User: The target is an archaeal carboxymuconolactone decarboxylase family protein: MGELYDKEYKEGTKKFLDETKEAAEAYKQYQKALSDTSPFDKKTNELIMVAVSAALQCDYCIETHSKRAKLAGATDKEIAFAVHLAASVKHGATVSYGVKAL
The starting nanobody is: QVQLVESGGGLVQAGDSLRLACAASGITSILRYMGWFRQAPGKEREYIARIDILDDDTYYADSVKGRYTISRDNAKNTAYLQMNSLKPEDTANYYCAAQLDYGGGDEEEDFDYWGQGTQVTVSS

Here is the predicted structure of the unmutated complex.
């Protein structure tokens, strides 16, 4: 299985950002600000991002943030639990919406 | 903040090998690439290599032609540049640099953080 970040994907992303340099630069500044000012330690920050990635079903996001969580010392148990918390929110959202079918 | 600190520079003789290290500290979980540039006296800063710290994909400038190898150690937040068969032309100040970005690139403007540099001098 290829990584989600194969070289073709990385080249395409670079081209996209080059075509939108002002927006790309503003986004980098936003990312730096989040990282510099986060009240969470690195591991907690990335576990939250894993949960959001799972809820959004973003393949690229979950690959990135699970790797960063592990680099920050997250265990498989902690990662799995973050996903369960996202699933709990999605369950609530689905049931709440599903009431409309009644 | 991310800080990059290079080490391993020095004076060597032509034909020698040298290994540079770049230790990253601070909020390093936001980094995507670590890499190396060099600047010889009177010349512009030159891209050498970068490594994707999430999947270990490596990228090299043509100018180093298989003499240089970039690697890293996940546990230590450290990137390495192995330089073999050194020539006097390799004399330069070597800079560690890092990127936040998704797709990466090999121009100075693509790198968001920079070290102070470490001098490598190759005598003939």
């Amino acid at each position: 299985m290829g990584e989600l970040y194969d070289k073709e994907y990385k080249e395409g992303t670079k081209k996209f950002l080059d075509e939108t340099k002002e927006a790309a630069e503003a986004y980098k500044q936003y990312q730096k600000a989040l990282s510099d000012t986060s009240p969470f330690d690195k591991k907690t920050n990335e576990l939250i991002m894993v949960a959001v990635s799972a809820a959004l079903q973003c393949d690229y996001c979950i690959e990135t943030h699970s790797k960063r969580a592990k680099l920050a010392g997250a265990t498989d148990k902690e990662i799995a639990f973050a996903v369960h918390l996202a699933a709990s929110v999605k369950h609530g959202a689905t049931v709440s919406y599903g009431v409309k079918a009644l | 903040q991310v800080q990059l600190v290079e080490s391993g520079g020095g004076l060597v003789q032509a034909g020698d090998s040298l290994r540079l290290a770049c230790a990253a500290s601070g909020i390093t979980s936001i980094l995507r690439y670590m890499g190396w540039f060099r600047q010889a006296p009177g010349k512009e800063r030159e891209y050498i290599a970068r490594i994707d710290i999430l999947d270990d994909d490596t990228y090299y400038a043509d100018s180093v032609k298989g003499r240089y190898t970039i690697s890293r150690d996940n546990a230590k937040n450290t990137a390495y540049l192995q330089m073999n068969s050194l020539k006097p032309e390799d004399t330069a100040n070597y800079y560690c640099a890092a990127q936040l970005d998704y797709g990466g690139g090999d121009e100075e403007e693509d790198f968001d953080y920079w070290g102070q540099g470490t001098q490598v001098t190759v005598s003939s």
Where do they meet?

Model: On a mostly helical, lysine-rich surface. With each chain numbered sequentially, the binder's CDR1 lies by the target's Ser35 and Arg68, CDR2 by Lys10 and Lys67, and CDR3 by Lys14, Lys21, Lys28 and Lys32. All structures and binding changes here are computed, not measured.

User: What do L54G and D101I do to the binder?

Model: The design is inferior by the score, with no reliable pose. In the baseline, Leu54 packs against the target's Thr64, Lys67 and Arg68, and Asp101 pairs with its Lys28. Losing either could matter.

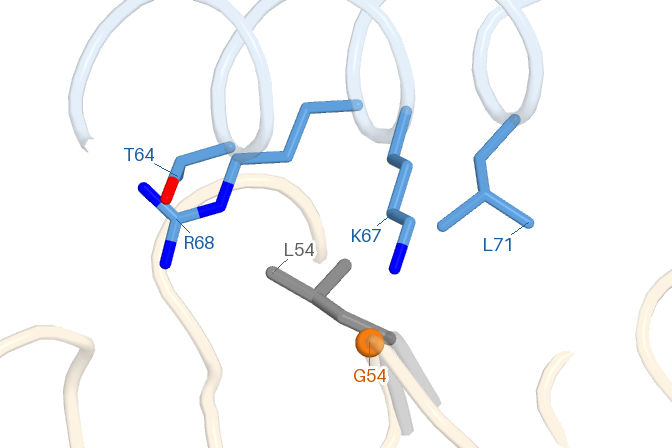
L54G, overlaid on the earlier pose near Thr64, Lys67 and Arg68, with old side chains gray, new ones orange and target residues blue. The close-ups each come from a single predicted structure, whose polar contacts are dashed; the text counts only contacts that most of the models share.

User: And D52E with Y102V?

Model: The prediction is level, so the baseline stays. Glu52 keeps the salt bridge to the target's Lys10, while Val102 trades the tyrosine's contact with target Tyr27 for Tyr5 and Thr13.

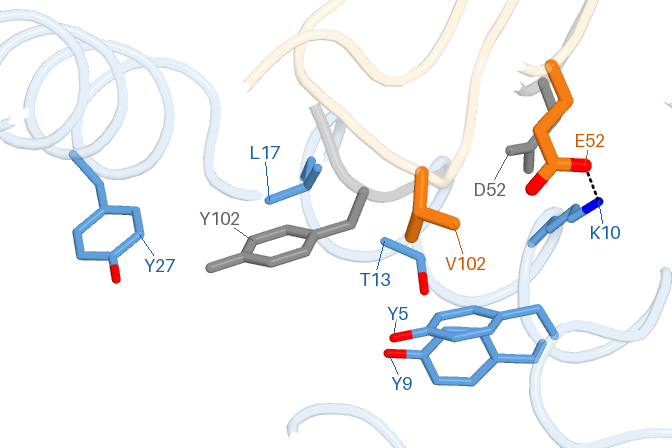
Y102V and D52E beside the target's Tyr5, Lys10, Thr13 and Tyr27.

User: What about S29R?

Model: It is predicted to boost binding and becomes the baseline. Ser29 offers a backbone hydrogen bond to the target's Arg68, whereas the longer arginine hydrogen-bonds to target Gln31 and packs against Ser35. The binder's neighboring Thr28 also engages Ser35, Ser38 and Asn45, suggesting a better-seated CDR1.

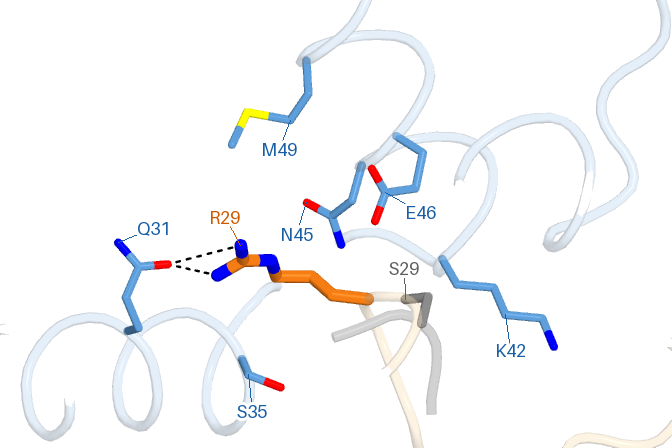
S29R near the target's Gln31, Ser35 and Asn45.

User: D57E and D112W?

Model: They score about the same, and neither is kept. Glu57 still pairs with the target's Lys10. Trp112 exchanges a salt bridge to target Lys28 for packing along Lys28, Gln31 and Lys32, while the binder's Leu100 loses contacts, so gains and losses may cancel.

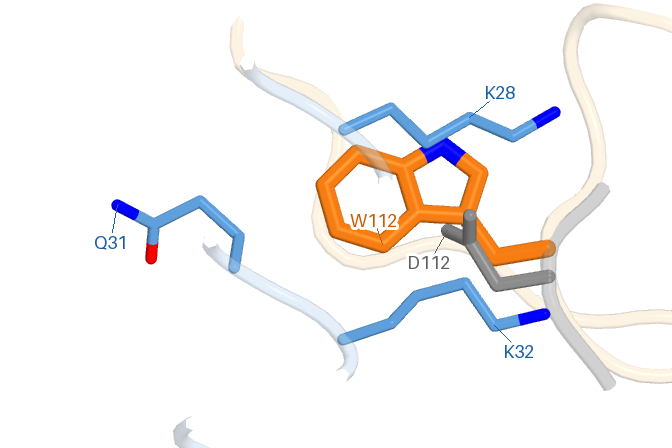
D112W with the target's Lys28, Gln31 and Lys32.

User: How about I30N, D57E and D112E?

Model: This design comes out far behind in the prediction and has no dependable pose. The baseline's Ile30 nestles against the target's Arg68, Leu71 and Ala72, a patch that polar asparagine probably suits poorly. The lengthened acids may contribute too.

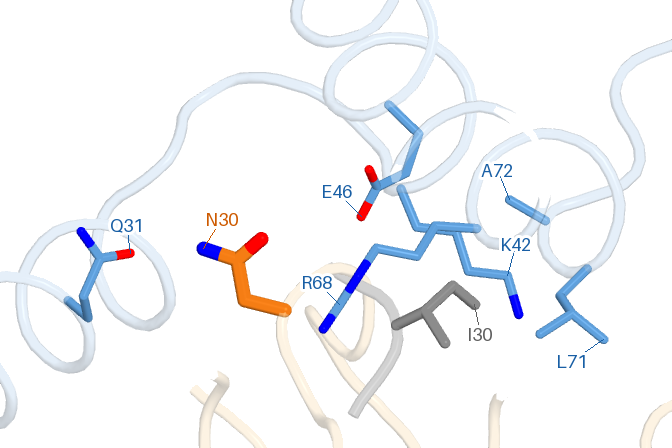
I30N, overlaid on the earlier pose by the target's Arg68, Leu71 and Ala72.

User: R29S, D57E and L100S?

Model: They are predicted to diminish binding. Ser29 gives up the target's Gln31 and Ser35 for Lys42 and Arg68. Ser100 only grazes target Lys28, where leucine packs against Gln31 and Ser35. The binder shifts and its Thr28 loses its hold, so the two small serines may leave this region undersupported.

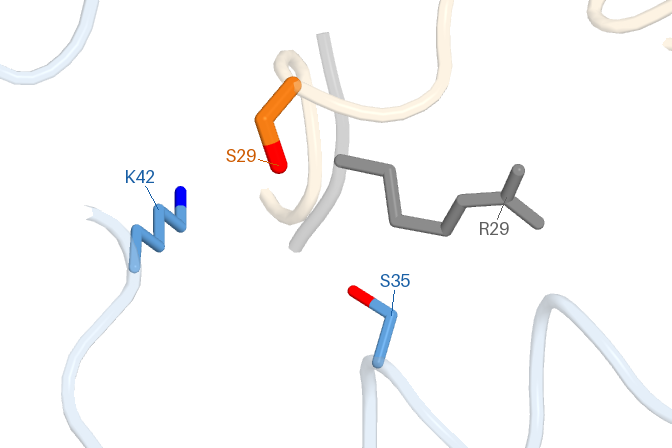
R29S near the target's Ser35 and Lys42, with the old binder overlaid on the new pose.

User: What does D57E do alone?

Model: It leaves the score essentially unchanged and is not kept. Either acid reaches the target's Lys10, which suggests that the accompanying changes cause the two preceding setbacks.

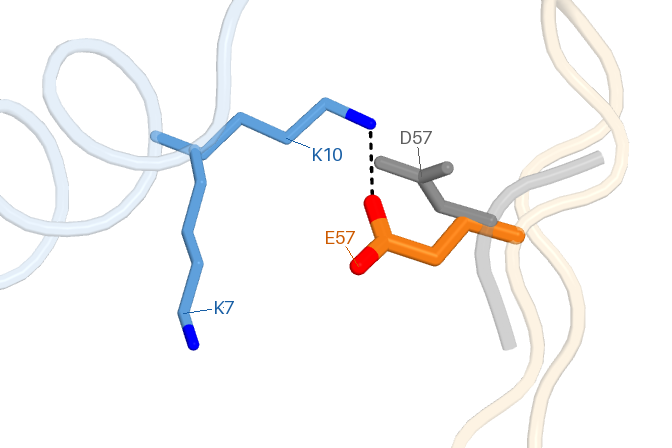
D57E beside the target's Lys7 and Lys10.

User: T28V, Y102W and D112I?

Model: The design is far inferior by the score, and its placement is uncertain. Valine lacks the hydroxyl that Thr28 offers the target's Ser35 backbone, and isoleucine cannot form Asp112's salt bridge to target Lys28. Tryptophan adds bulk where Tyr102 meets the target's Thr13, Leu17 and Tyr27. Their effects cannot be separated.

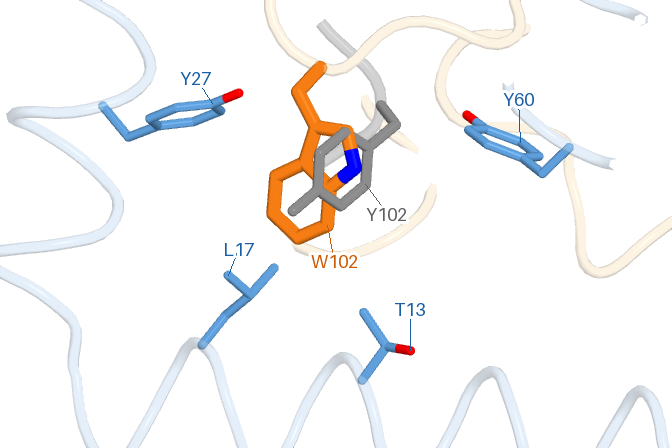
Y102W among the target's Thr13, Leu17 and Tyr27.

User: What happens with R32D, D57E and L100F?

Model: The design comes out ahead in the prediction, and all three enter the baseline. The binder's Arg32 sits near like charges on the target's Lys10 and Arg68, whereas Asp32 forms a salt bridge with Arg68. Glu57 now reaches target Lys7 as well as Lys10, and Phe100 keeps the packing on Ser35. Turning repulsion into attraction is a plausible explanation, though it is not tested alone.

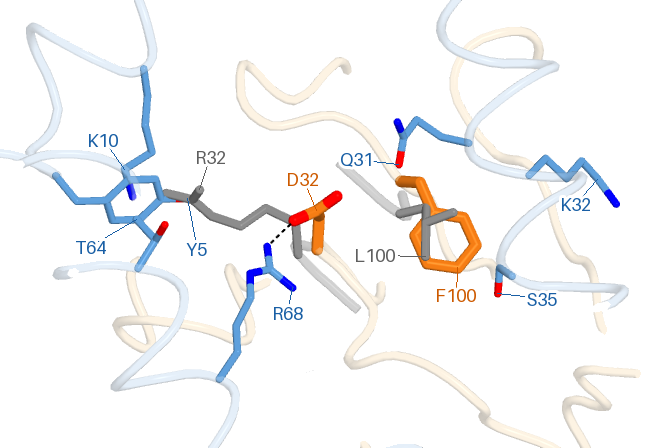
L100F and R32D with the target's Lys10, Ser35 and Arg68.

User: L31W, Y33Q and L54S?

Model: They are predicted to diminish binding sharply. Trp31, like the leucine, merely brushes the target's Arg68, and Gln33 loses the tyrosine's faint contacts. The clearest loss is at binder position 54: leucine packs against target Tyr5, Thr64, Lys67 and Arg68, while serine only skims Lys67 and Leu71.

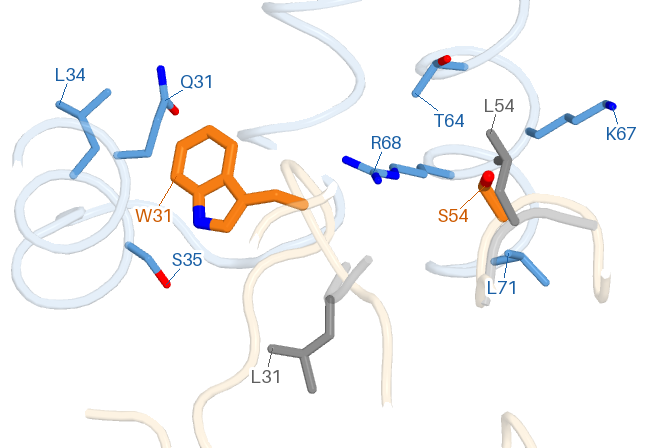
L54S and L31W near the target's Thr64, Lys67, Arg68 and Leu71.

User: And D55S, Y102M and Y113G?

Model: That design falls far behind in the prediction, without a credible pose. It removes Asp55's charge, which pairs with the target's Lys10, and the Tyr113 side chain, which meets target Lys32 and Asp36. It also replaces Tyr102's ring beside target Thr13. Any of these might be responsible.

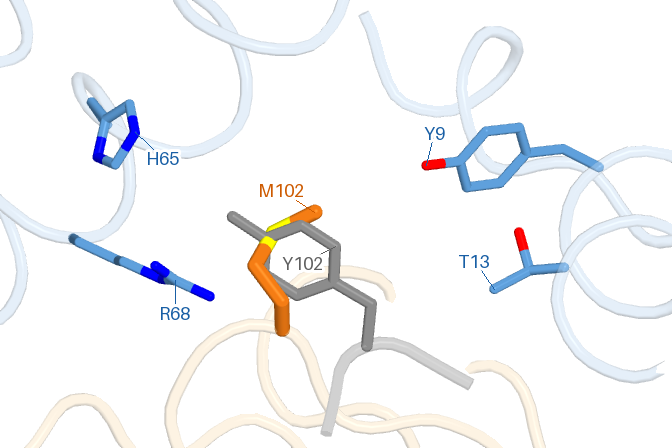
Y102M near the target's Tyr9, Thr13 and Arg68.

User: What about D55E and D112E?

Model: The result is far inferior by the score, with no trustworthy pose. The baseline's Asp55 and Asp112 pair with the target's Lys10 and Lys28, respectively. Both charges survive, so side-chain length may matter at one or both positions, but the contacts do not settle it.

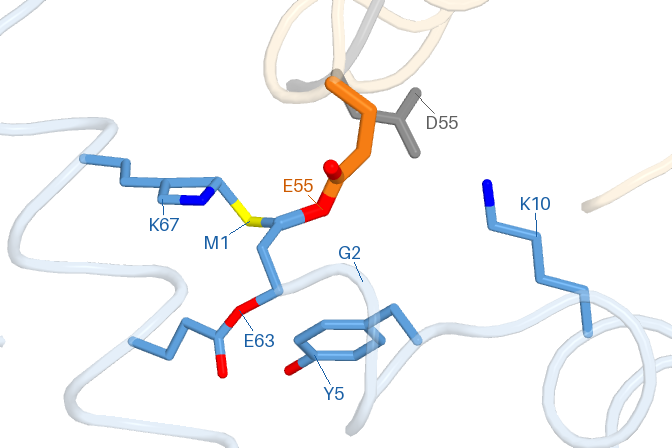
D55E near the target's Tyr5, Lys10 and Glu63.

User: L31P, D32A and L54G?

Model: A large drop in binding is predicted, and no pose is convincing. Alanine removes Asp32's salt bridge to the target's Arg68, and glycine removes Leu54's packing around that same residue. Proline may also distort CDR1, although Leu31 itself has little target contact.

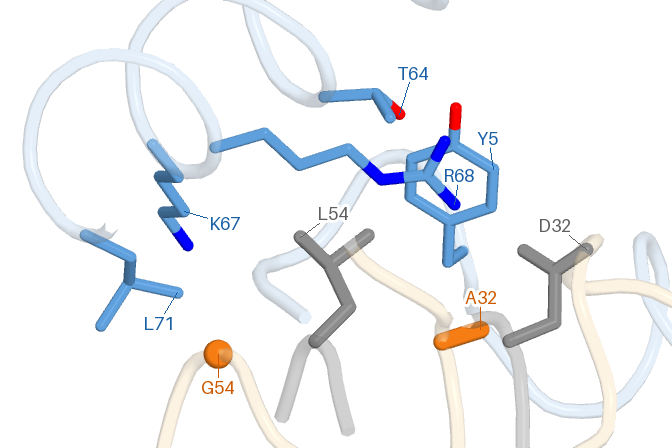
L54G and D32A by the target's Tyr5, Thr64, Lys67 and Arg68.

User: Y102P with G104Y?

Model: The prediction is a tie, and the baseline stands. Pro102 loses the tyrosine's packing on the target's Thr13, but Tyr104 reaches Thr13 and Tyr5, where glycine makes almost no contact. One ring may stand in for the other.

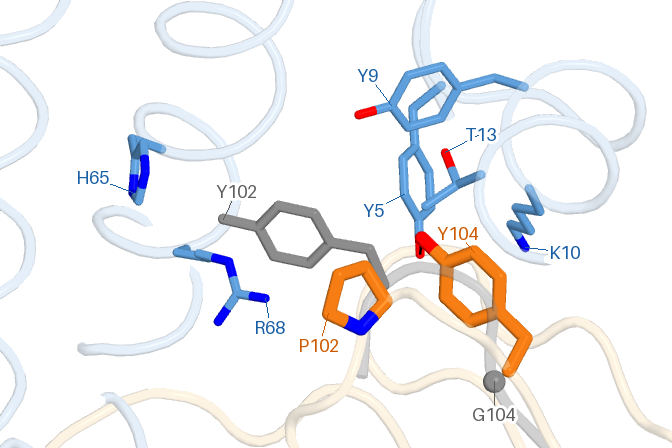
Y102P and G104Y near the target's Tyr5, Lys10 and Thr13.

User: Y33N with D112W?

Model: This design is superior by the score and becomes the baseline. Asn33 makes no lasting contact, giving up only light touches on the target's Tyr5 and Lys10. Trp112 replaces a salt bridge with packing across target Lys28, Gln31 and Lys32, whose long side chains can accommodate a ring. The binder's Tyr59 also gains a hydrogen bond to Lys10 as Glu57 loses its bridge there. Since D112W appears in an earlier tie, any benefit may depend on Y33N or the altered baseline.

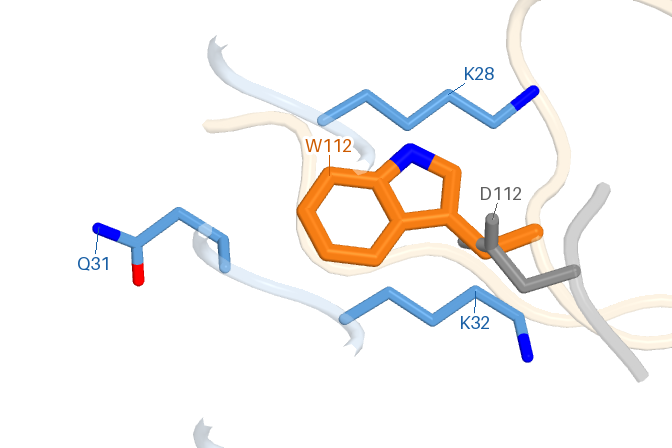
D112W against the target's Lys28, Gln31 and Lys32.

User: I30N and W112D?

Model: They come out behind in the prediction. Asn30 hydrogen-bonds to the target's Lys42 and still touches Arg68, but loses isoleucine's packing on Leu71 and Ala72. Asp112 finds no stable partner in place of tryptophan's three. The pose moves and the binder's Thr28 loses its original contacts, consistent with nonpolar packing holding the loops in place.

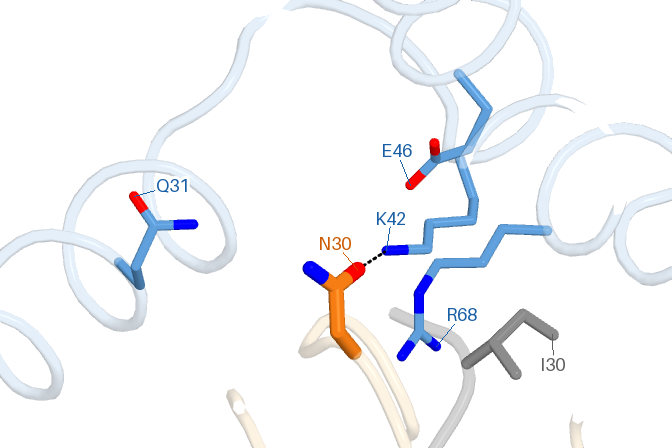
I30N near the target's Lys42, Glu46 and Arg68, with the old binder overlaid on the new pose.

User: Y59N and Y113A?

Model: They are predicted to diminish binding greatly, so the baseline stays. Asn59 loses the tyrosine's hydrogen bond to the target's Lys10. Ala113 loses both the packing on target Lys32 and the hydrogen bond to Asp36. Both replacements seem too short to reach.

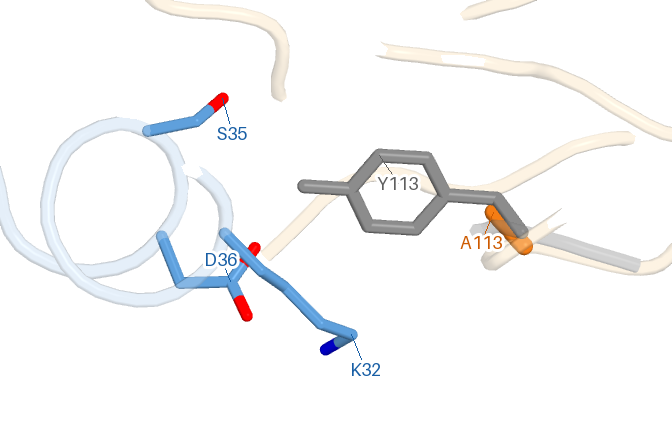
Y113A by the target's Lys32, Ser35 and Asp36.

User: Which design is best overall?

Model: The one carrying S29R, R32D, Y33N, D57E, L100F and D112W. It is far superior to the start by the score, though its predicted interface is only moderately confident.
Its sequence is: QVQLVESGGGLVQAGDSLRLACAASGITRILDNMGWFRQAPGKEREYIARIDILDDETYYADSVKGRYTISRDNAKNTAYLQMNSLKPEDTANYYCAAQFDYGGGDEEEDFWYWGQGTQVTVSS

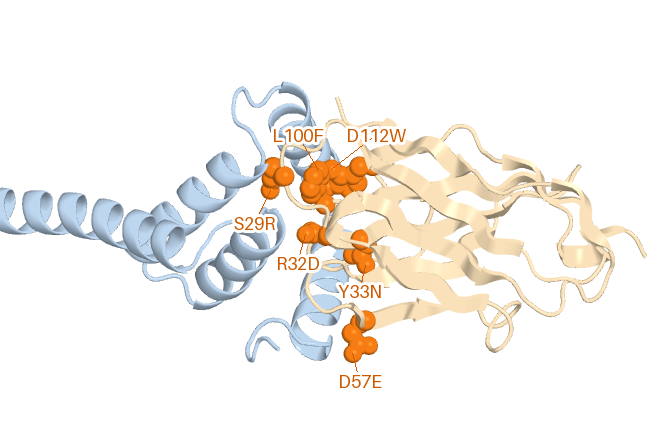
The final complex, with the target pale blue, the binder pale orange and side chains that differ from the start as orange spheres.

User: What does this target want from a binder?

Model: The predictions favor acids facing its positive charges, supported by close packing. In CDR1, that means Thr28 and Arg29 hydrogen-bonding around the target's Ser35, nonpolar Ile30 against its Leu71 and Ala72, and Asp32 opposite its Arg68. In CDR2, they favor Leu54 against target Thr64 and Arg68, with Asp52, Asp55 and Tyr59 around Lys10. In CDR3, Phe100, Trp112 and Tyr113 cover the target's stretch from Lys28 to Asp36, while Glu109 and Asp110 pair with its Lys21 and Lys14.

Binder positions 52 and 57 accept either acid, and 102 tolerates some smaller residues. The predictions argue against shrinking Leu54 or Tyr113, making Ile30 polar, or assuming glutamate can replace aspartate at 55 and 112. Most of these lessons come from combined changes, so only Arg29 has a predicted benefit shown in isolation.